Student: How does a nanobody grip a site where greasy side chains sit among charged groups and exposed backbone? The target is a DUF6966 domain-containing protein from the Telluria group.

Target sequence: MQENVQTVLLEMASLLRAYYDTDWGKAYEKLANYIVVSPDETARRILASYGGMGSINDVVLTSAGRPLIEENNRFDLLRSQLKRLCLNSLNGPSIS

Starting nanobody: QVQLQESGGGLVQAGGSLRLSCAASGSIFRILAMGWYRQAPGKQRELVAHSNIGYSPAYADSVKGRFTISRDNAKNTVYLQMNSLKPEDTAVYYCNAFVRLNGYYVNNYWGQGTQVTVSS

In silico complex, binder last:
Amino acid sequence: MQENVQTVLLEMASLLRAYYDTDWGKAYEKLANYIVVSPDETARRILASYGGMGSINDVVLTSAGRPLIEENNRFDLLRSQLKRLCLNSLNGPSIS
Amino acid sequence: QVQLQESGGGLVQAGGSLRLSCAASGSIFRILAMGWYRQAPGKQRELVAHSNIGYSPAYADSVKGRFTISRDNAKNTVYLQMNSLKPEDTAVYYCNAFVRLNGYYVNNYWGQGTQVTVSS
């Protein structure tokens, strides 16, 4: 559970550092550490970043002013997966 | 659902001009970037120009000084003014847009393409 979220966070952090914002990348690295030790609190913090303008929902990975296609397609999958994993973690599996 | 509709392609003599348009429609919350790619037969799709919020427009080296990208945000439309056209510009031109729909994350979408043919 935490390993899956941690792996997703670390890959997102790498893409953010490379193609968006170093501070966002560092923040996601810290979340990857925190999810192991405080999973519920950290999941809530992650979900709070899915919001309006300027949130993770607006991120477009860019290099030299041009949006990247393949990298954004990968990030879209990770961003969607992260939200689902955090929601599932907080709601708990109610069915086996 | 997002639809991108290109228009303005056609046949033109070398040295001529064309203006491409691409209009985005759907339950759009925000458009973060719109731009143009092209693909000639037997070649890979390549960037032509892209307008990305917060950046100066990006252009392929082969079109700098001849092509100009612009946006009309009120119409969710991007334009490509193509001047001094060369036979090497012959390709299918595709619109690409990074669009955030209401209640969703940003994704990128492609138009169906418009043919530009430049005769010598």
């Amino acid at each position: 559970m935490q390993e899956n979220v941690q792996t997703v966070l670390l890959e997102m952090a790498s893409l953010l550092r490379a193609y968006y914002d170093t501070d966002w990348g560092k923040a996601y690295e810290k979340l990857a550490n925190y999810i192991v030790v405080s999973p519920d609190e950290t999941a809530r913090r992650i979900l709070a970043s899915y919001g309006g303008m300027g949130s993770i929902n607006d991120v477009v990975l860019t290099s030299a002013g041009r949006p990247l296609i393949e990298e954004n397609n990968r990030f879209d999958l990770l961003r969607s997966q992260l939200k689902r994993l955090c929601l599932n973690s907080l709601n708990g599996p109610s069915i086996s | 659902q997002v639809q991108l509709q290109e228009s303005g392609g056609g046949l033109v003599q070398a040295g001529g001009s064309l203006r491409l348009s691409c209009a985005a429609s759907g339950s759009i919350f925000r458009i973060l970037a719109m731009g143009w790619y092209r693909q000639a037969p037997g070649k890979q799709r390549e960037l032509v120009a892209h307008s990305n919020i917060g950046y100066s427009p990006a252009y392929a080296d082969s079109v700098k000084g001849r092509f100009t990208i612009s946006r009309d945000n009120a119409k969710n439309t991007v334009y490509l003014q193509m001047n001094s056209l060369k036979p090497e510009d012959t390709a299918v031109y595709y619109c690409n847009a990074f669009v955030r729909l209401n209640g969703y994350y940003v994704n990128n979408y492609w138009g169906q393409g418009t043919q530009v043919t430049v005769s010598s």

Tutor: It has to cover nonpolar surface while offering partners to polar groups that lose their water. Every structure and effect on binding here is a model's prediction, not a measurement. Numbering runs sequentially along each chain, without an antibody scheme. Each design alters the incumbent, the best nanobody so far.

Student: What does N108V do in CDR3?

Tutor: It is predicted to bind far more weakly. Asn108 hydrogen-bonds to the target's Asn73, and the variant has no reliable pose. Valine is similar in size but lacks the amide, so losing that bond may be the cause.

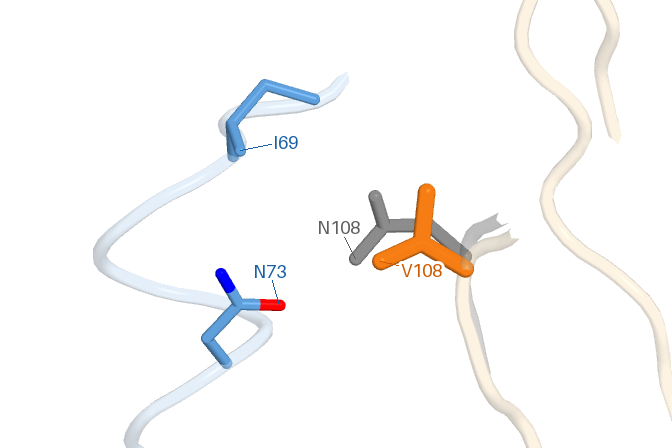
N108V near the target's Ile69 and Asn73, with the old side chain gray, the new one orange and target residues blue. In every panel, a dashed line is a polar contact in that particular model; only those that persist from model to model count as bonds in the text.

Student: And F98A, in the same loop?

Tutor: That is predicted to be severely damaging. The Phe98 ring lies against the target's Val60, Pro67, Ile69 and Asn72, a mostly nonpolar patch. A methyl group probably leaves it unfilled, and the model cannot place the variant with confidence.

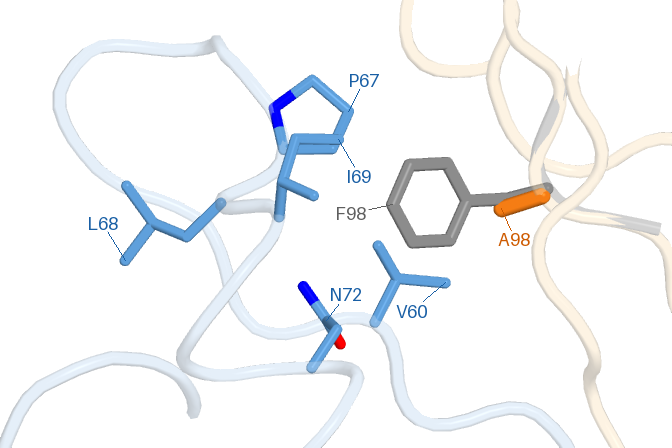
F98A beside the target's Val60, Pro67, Ile69 and Asn72.

Student: What about R30A, A33G and Y59N together?

Tutor: Much weaker binding is predicted. In CDR1, Ala30 gives up the arginine's contact with target Met53 and its salt bridge to Asp58. In CDR2, Asn59 loses the backbone hydrogen bond to target Arg66. Position 33 only grazes target Pro67 either way. The pose shifts, shedding other contacts and bringing the binder's Arg100 near the target's like-charged Arg79. No single substitution can be blamed.

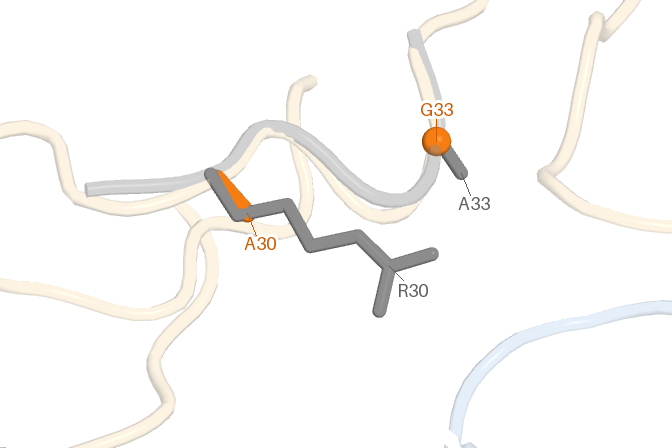
R30A and A33G, with no target residue close enough to be drawn.

Student: How do N96S, F98S and Y105I fare in CDR3?

Tutor: They are predicted to be very damaging, leaving no dependable pose. Asn96 merely brushes target Ile69, but serine removes the ring at 98, and isoleucine replaces a tyrosine lying against target Tyr50, Asn57, Arg79 and Ser80. Losing both aromatic surfaces is a plausible explanation.

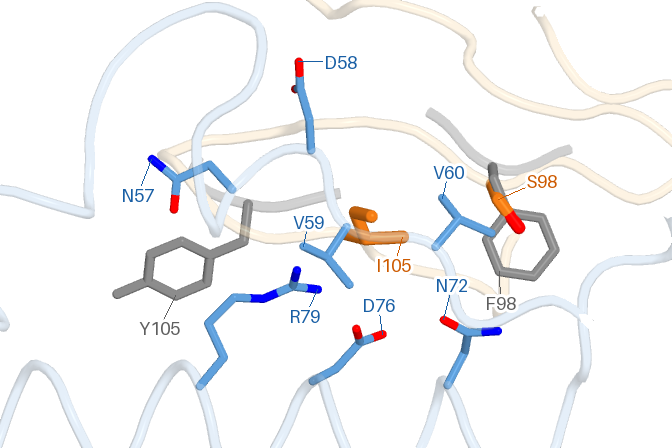
Y105I and F98S near the target's Asn57, Val60, Asn72 and Arg79.

Student: Suppose the only substitution is F98L.

Tutor: This design is also predicted to bind far more weakly, and its placement is uncertain. Leucine is hydrophobic, yet smaller and not flat. The target surface from Val60 to Asn72 seems to need the ring's breadth as well as its greasiness.

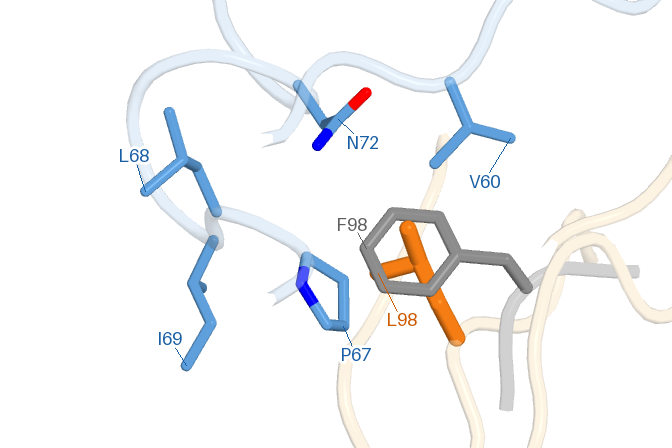
F98L beside the target's Val60, Pro67, Ile69 and Asn72.

Student: What happens with L32V in CDR1?

Tutor: The prediction is much weaker binding. Leu32 rests against the target's Asp58 and Val60. Valine is a carbon shorter and may not reach them, though without a trustworthy pose that remains an inference.

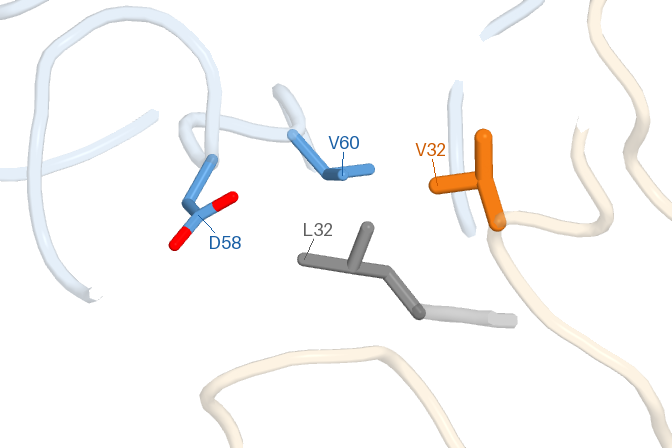
L32V next to the target's Asp58 and Val60.

Student: And F29K, H50Y and N96V, spread across the CDRs?

Tutor: The combination is predicted to be highly damaging, with no convincing pose. Lysine puts a charge where Phe29 meets target Met53, tyrosine adds bulk where His50 meets target Pro67, and valine alters the marginal position 96. Their effects cannot be separated.

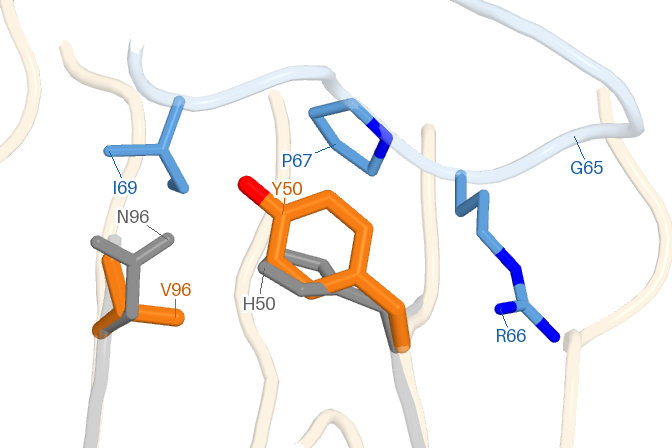
H50Y and N96V near the target's Gly65, Arg66, Pro67 and Ile69.

Student: What does Y55P do in CDR2?

Tutor: It is predicted to bind far more weakly. Tyr55 covers the target's Thr62 and Gly65. Proline removes the aromatic face and constrains the backbone, and either could explain why the model finds no settled arrangement.

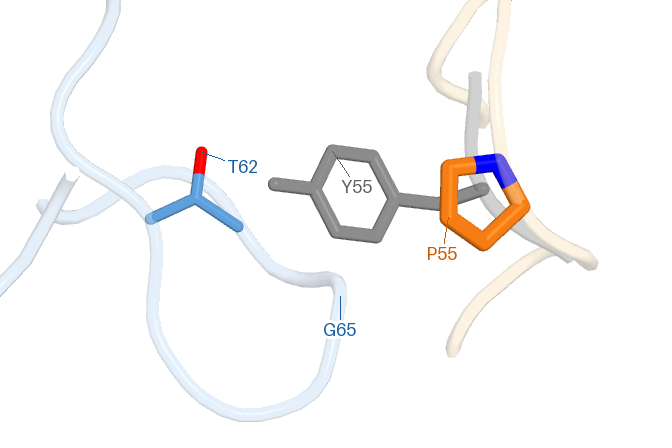
Y55P beside the target's Thr62 and Gly65.

Student: How about F29W, R30Y and Y104D?

Tutor: This design is predicted to bind more tightly and becomes the incumbent. Trp29 lies against target Gly52, where the phenylalanine touched Met53. Tyr30 keeps the Met53 contact and replaces the salt bridge to target Asp58 with packing and a hydrogen bond. Position 104 still only skims target Asn57, while the binder's Arg100 loses its contacts with Gly52. Glycine leaves backbone exposed, which may suit a broad ring, but the credit belongs to the set.

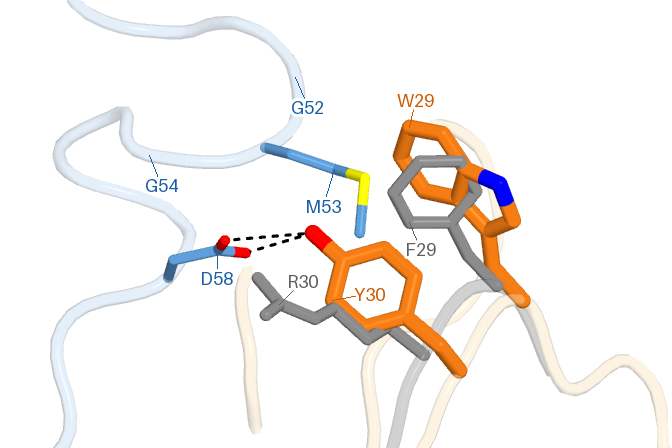
R30Y and F29W against the target's Gly52, Met53 and Asp58.

Student: From there, what of Y30W, L32F and D104T?

Tutor: They are predicted to be strongly damaging. Trp30 holds no lasting contact, giving up target Met53 and Asp58. Phe32 meets target Asp58 and Val60 as leucine did, and Thr104 stays peripheral. The binder's Trp29 also leaves Gly52, while its Asn52 and Tyr55 leave Thr62. Extra bulk in CDR1 may unseat neighboring residues.

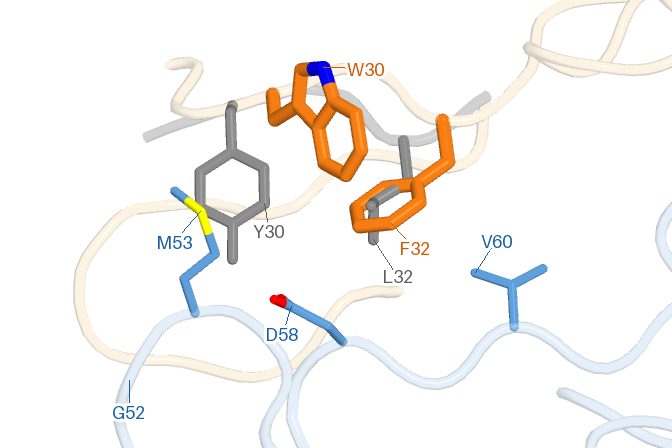
L32F and Y30W near the target's Gly52, Met53, Asp58 and Val60.

Student: And Y59I, R100M and N108R?

Tutor: Far weaker binding is predicted, with no credible pose. Arg100 forms a salt bridge with target Asp58, hydrogen-bonds to the Gly51 backbone and leans on Asn57. Methionine offers length without the charge or donors. The design also replaces the binder residues that bond to target Arg66 and Asn73, so the cause is unresolved.

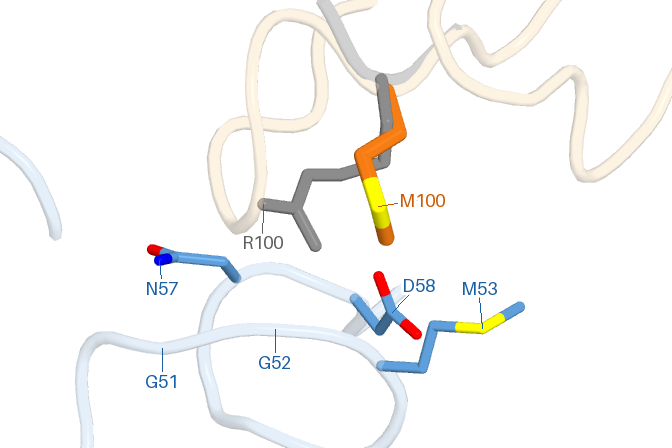
R100M near the target's Gly51, Asn57 and Asp58.

Student: What does F98G give?

Tutor: A design predicted to bind much more weakly, which the model cannot dock reliably. Glycine leaves nothing to cover the target's Val60, Pro67 and Ile69, and may loosen CDR3 too. That fits the alanine and leucine results.

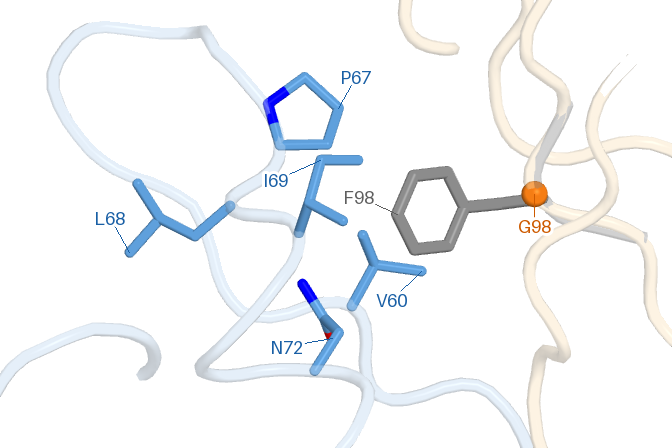
F98G beside the target's Val60, Pro67, Ile69 and Asn72.

Student: What about N96Y alone?

Tutor: It is predicted to be very damaging. Tyr96 grazes target Pro67 instead of Ile69. The binder's His50 gains contacts with target Gly65 and Arg66, but its framework Tyr37 loses Ile69, and its Asn52 and Tyr55 lose Thr62. A large ring here seems to disturb the surrounding fit while contributing little itself.

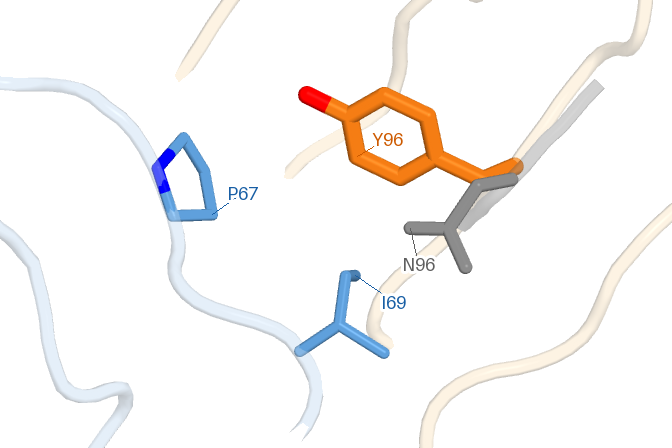
N96Y near the target's Pro67 and Ile69.

Student: How do N52G, F98I and V106T fare?

Tutor: This design is predicted to bind far more weakly and has no clear pose. Glycine removes the side chain that bonds to target Thr62 and touches Pro67. Threonine adds a hydroxyl where Val106 meets target Asp58 and Val60. Given the other results at 98, losing the ring might suffice, though isoleucine is not tested alone.

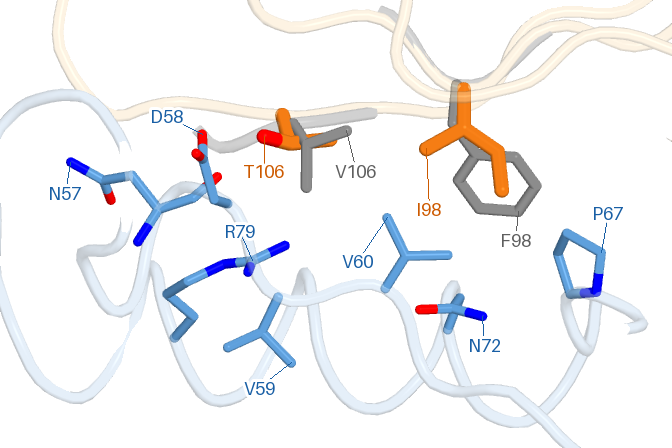
V106T and F98I near the target's Asp58, Val60, Pro67 and Asn72.

Student: And H50V in CDR2?

Tutor: That is predicted to be advantageous, and it is carried into the incumbent. His50 touches target Pro67, whereas Val50 nestles against both Arg66 and Pro67. A compact nonpolar group may suit the proline ring and the arginine's hydrocarbon stem better. The gain comes even though the binder's Asn52 loses its hydrogen bond to target Thr62.

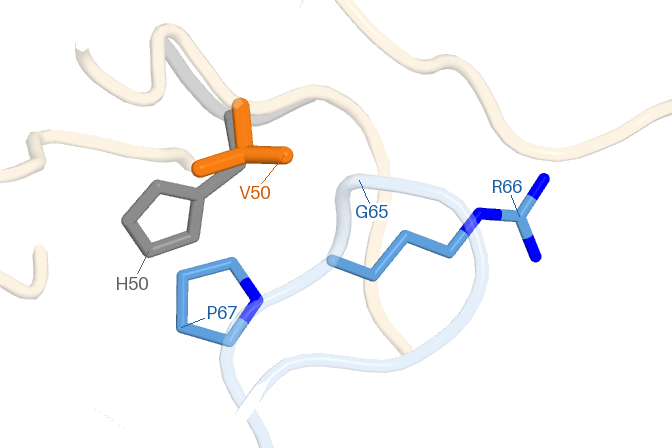
H50V against the target's Gly65, Arg66 and Pro67.

Student: What follows from Y59L, F98L and N107T?

Tutor: Much weaker binding is predicted, and the pose is undetermined. Tyr59 bonds to target Arg66 through its backbone, which leucine could in principle preserve, and Asn107 hardly reaches target Asp76. F98L is the likeliest cause, since it is damaging alone in the starting design.

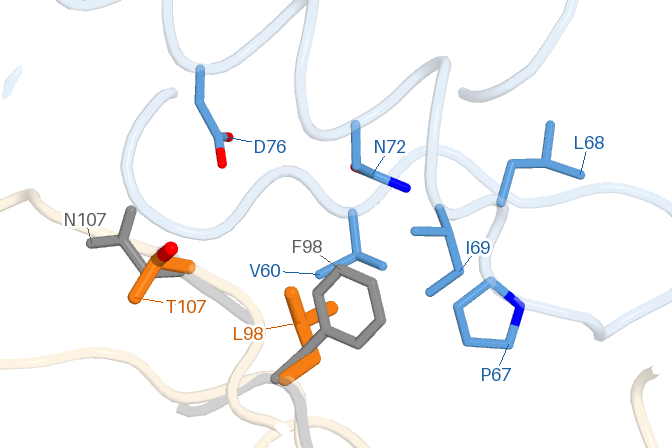
F98L and N107T near the target's Val60, Pro67, Ile69 and Asp76.

Student: What does V106S do in CDR3?

Tutor: It is predicted to bind more weakly. Serine keeps the valine's backbone hydrogen bonds with target Asn57 and Arg79 and adds side-chain bonds to both, while the binder's Arg100 regains a bond to Gly52. However, the packing against target Asp58 and Val60 disappears. The added polar bonds apparently do not repay that loss.

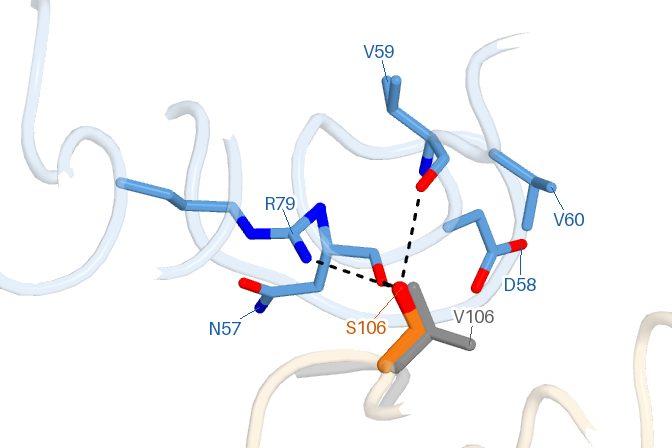
V106S among the target's Asn57, Asp58, Val60 and Arg79.

Student: And V106L?

Tutor: It is predicted to be severely damaging. Leucine keeps the target Asp58 contact and the backbone bond to Arg79, but loses Val60 and the backbone pairing with Asn57. The binder's Val50, Asn52 and Tyr55 also shed contacts. With the serine result, this suggests a snug space for a small nonpolar side chain.

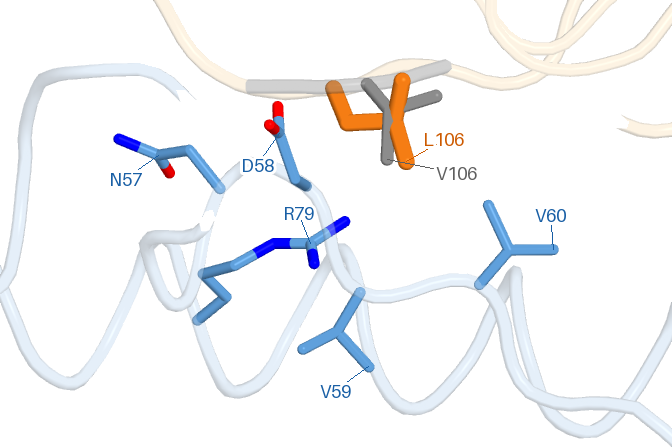
V106L among the target's Asn57, Asp58, Val60 and Arg79.

Student: Which design is best overall?

Tutor: The one carrying F29W, R30Y, H50V and Y104D. It is predicted to bind far more tightly than the start, with a confidently modelled interface.

Final nanobody: QVQLQESGGGLVQAGGSLRLSCAASGSIWYILAMGWYRQAPGKQRELVAVSNIGYSPAYADSVKGRFTISRDNAKNTVYLQMNSLKPEDTAVYYCNAFVRLNGDYVNNYWGQGTQVTVSS

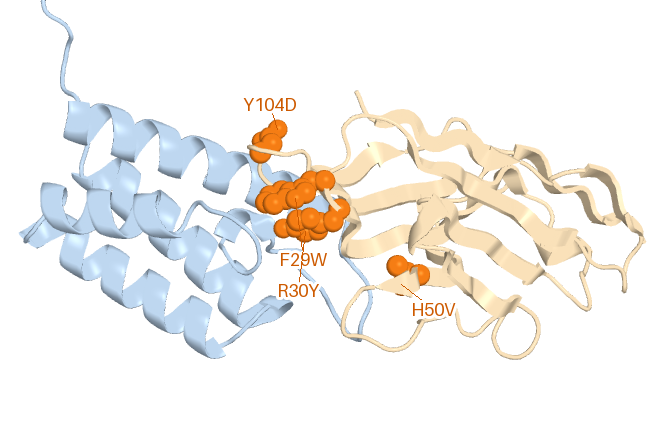
The final complex, with the target pale blue, the binder pale orange and the substituted side chains as orange spheres.

Student: So what does this target want from a binder?

Tutor: The predictions favor phenylalanine at 98 over the target's Val60, Pro67 and Ile69, with leucine at 32 and valine at 106 also meeting Val60. They favor compact valine at 50 against target Arg66 and Pro67, Tyr55 over target Thr62 and Gly65, and Asn108 bonded to target Asn73.

Trp29 and Tyr30 appear to suit the target's Gly52, Met53 and Asp58, though they are supported only together with Asp104. The Arg100 salt bridge to target Asp58 and the Tyr105 ring by target Arg79 seem worth keeping, but neither is tested alone.

The predictions argue against shrinking 32 or 98, proline at 55, a bulky ring at 96, replacing the amide at 108 with valine, and making 106 larger or more polar.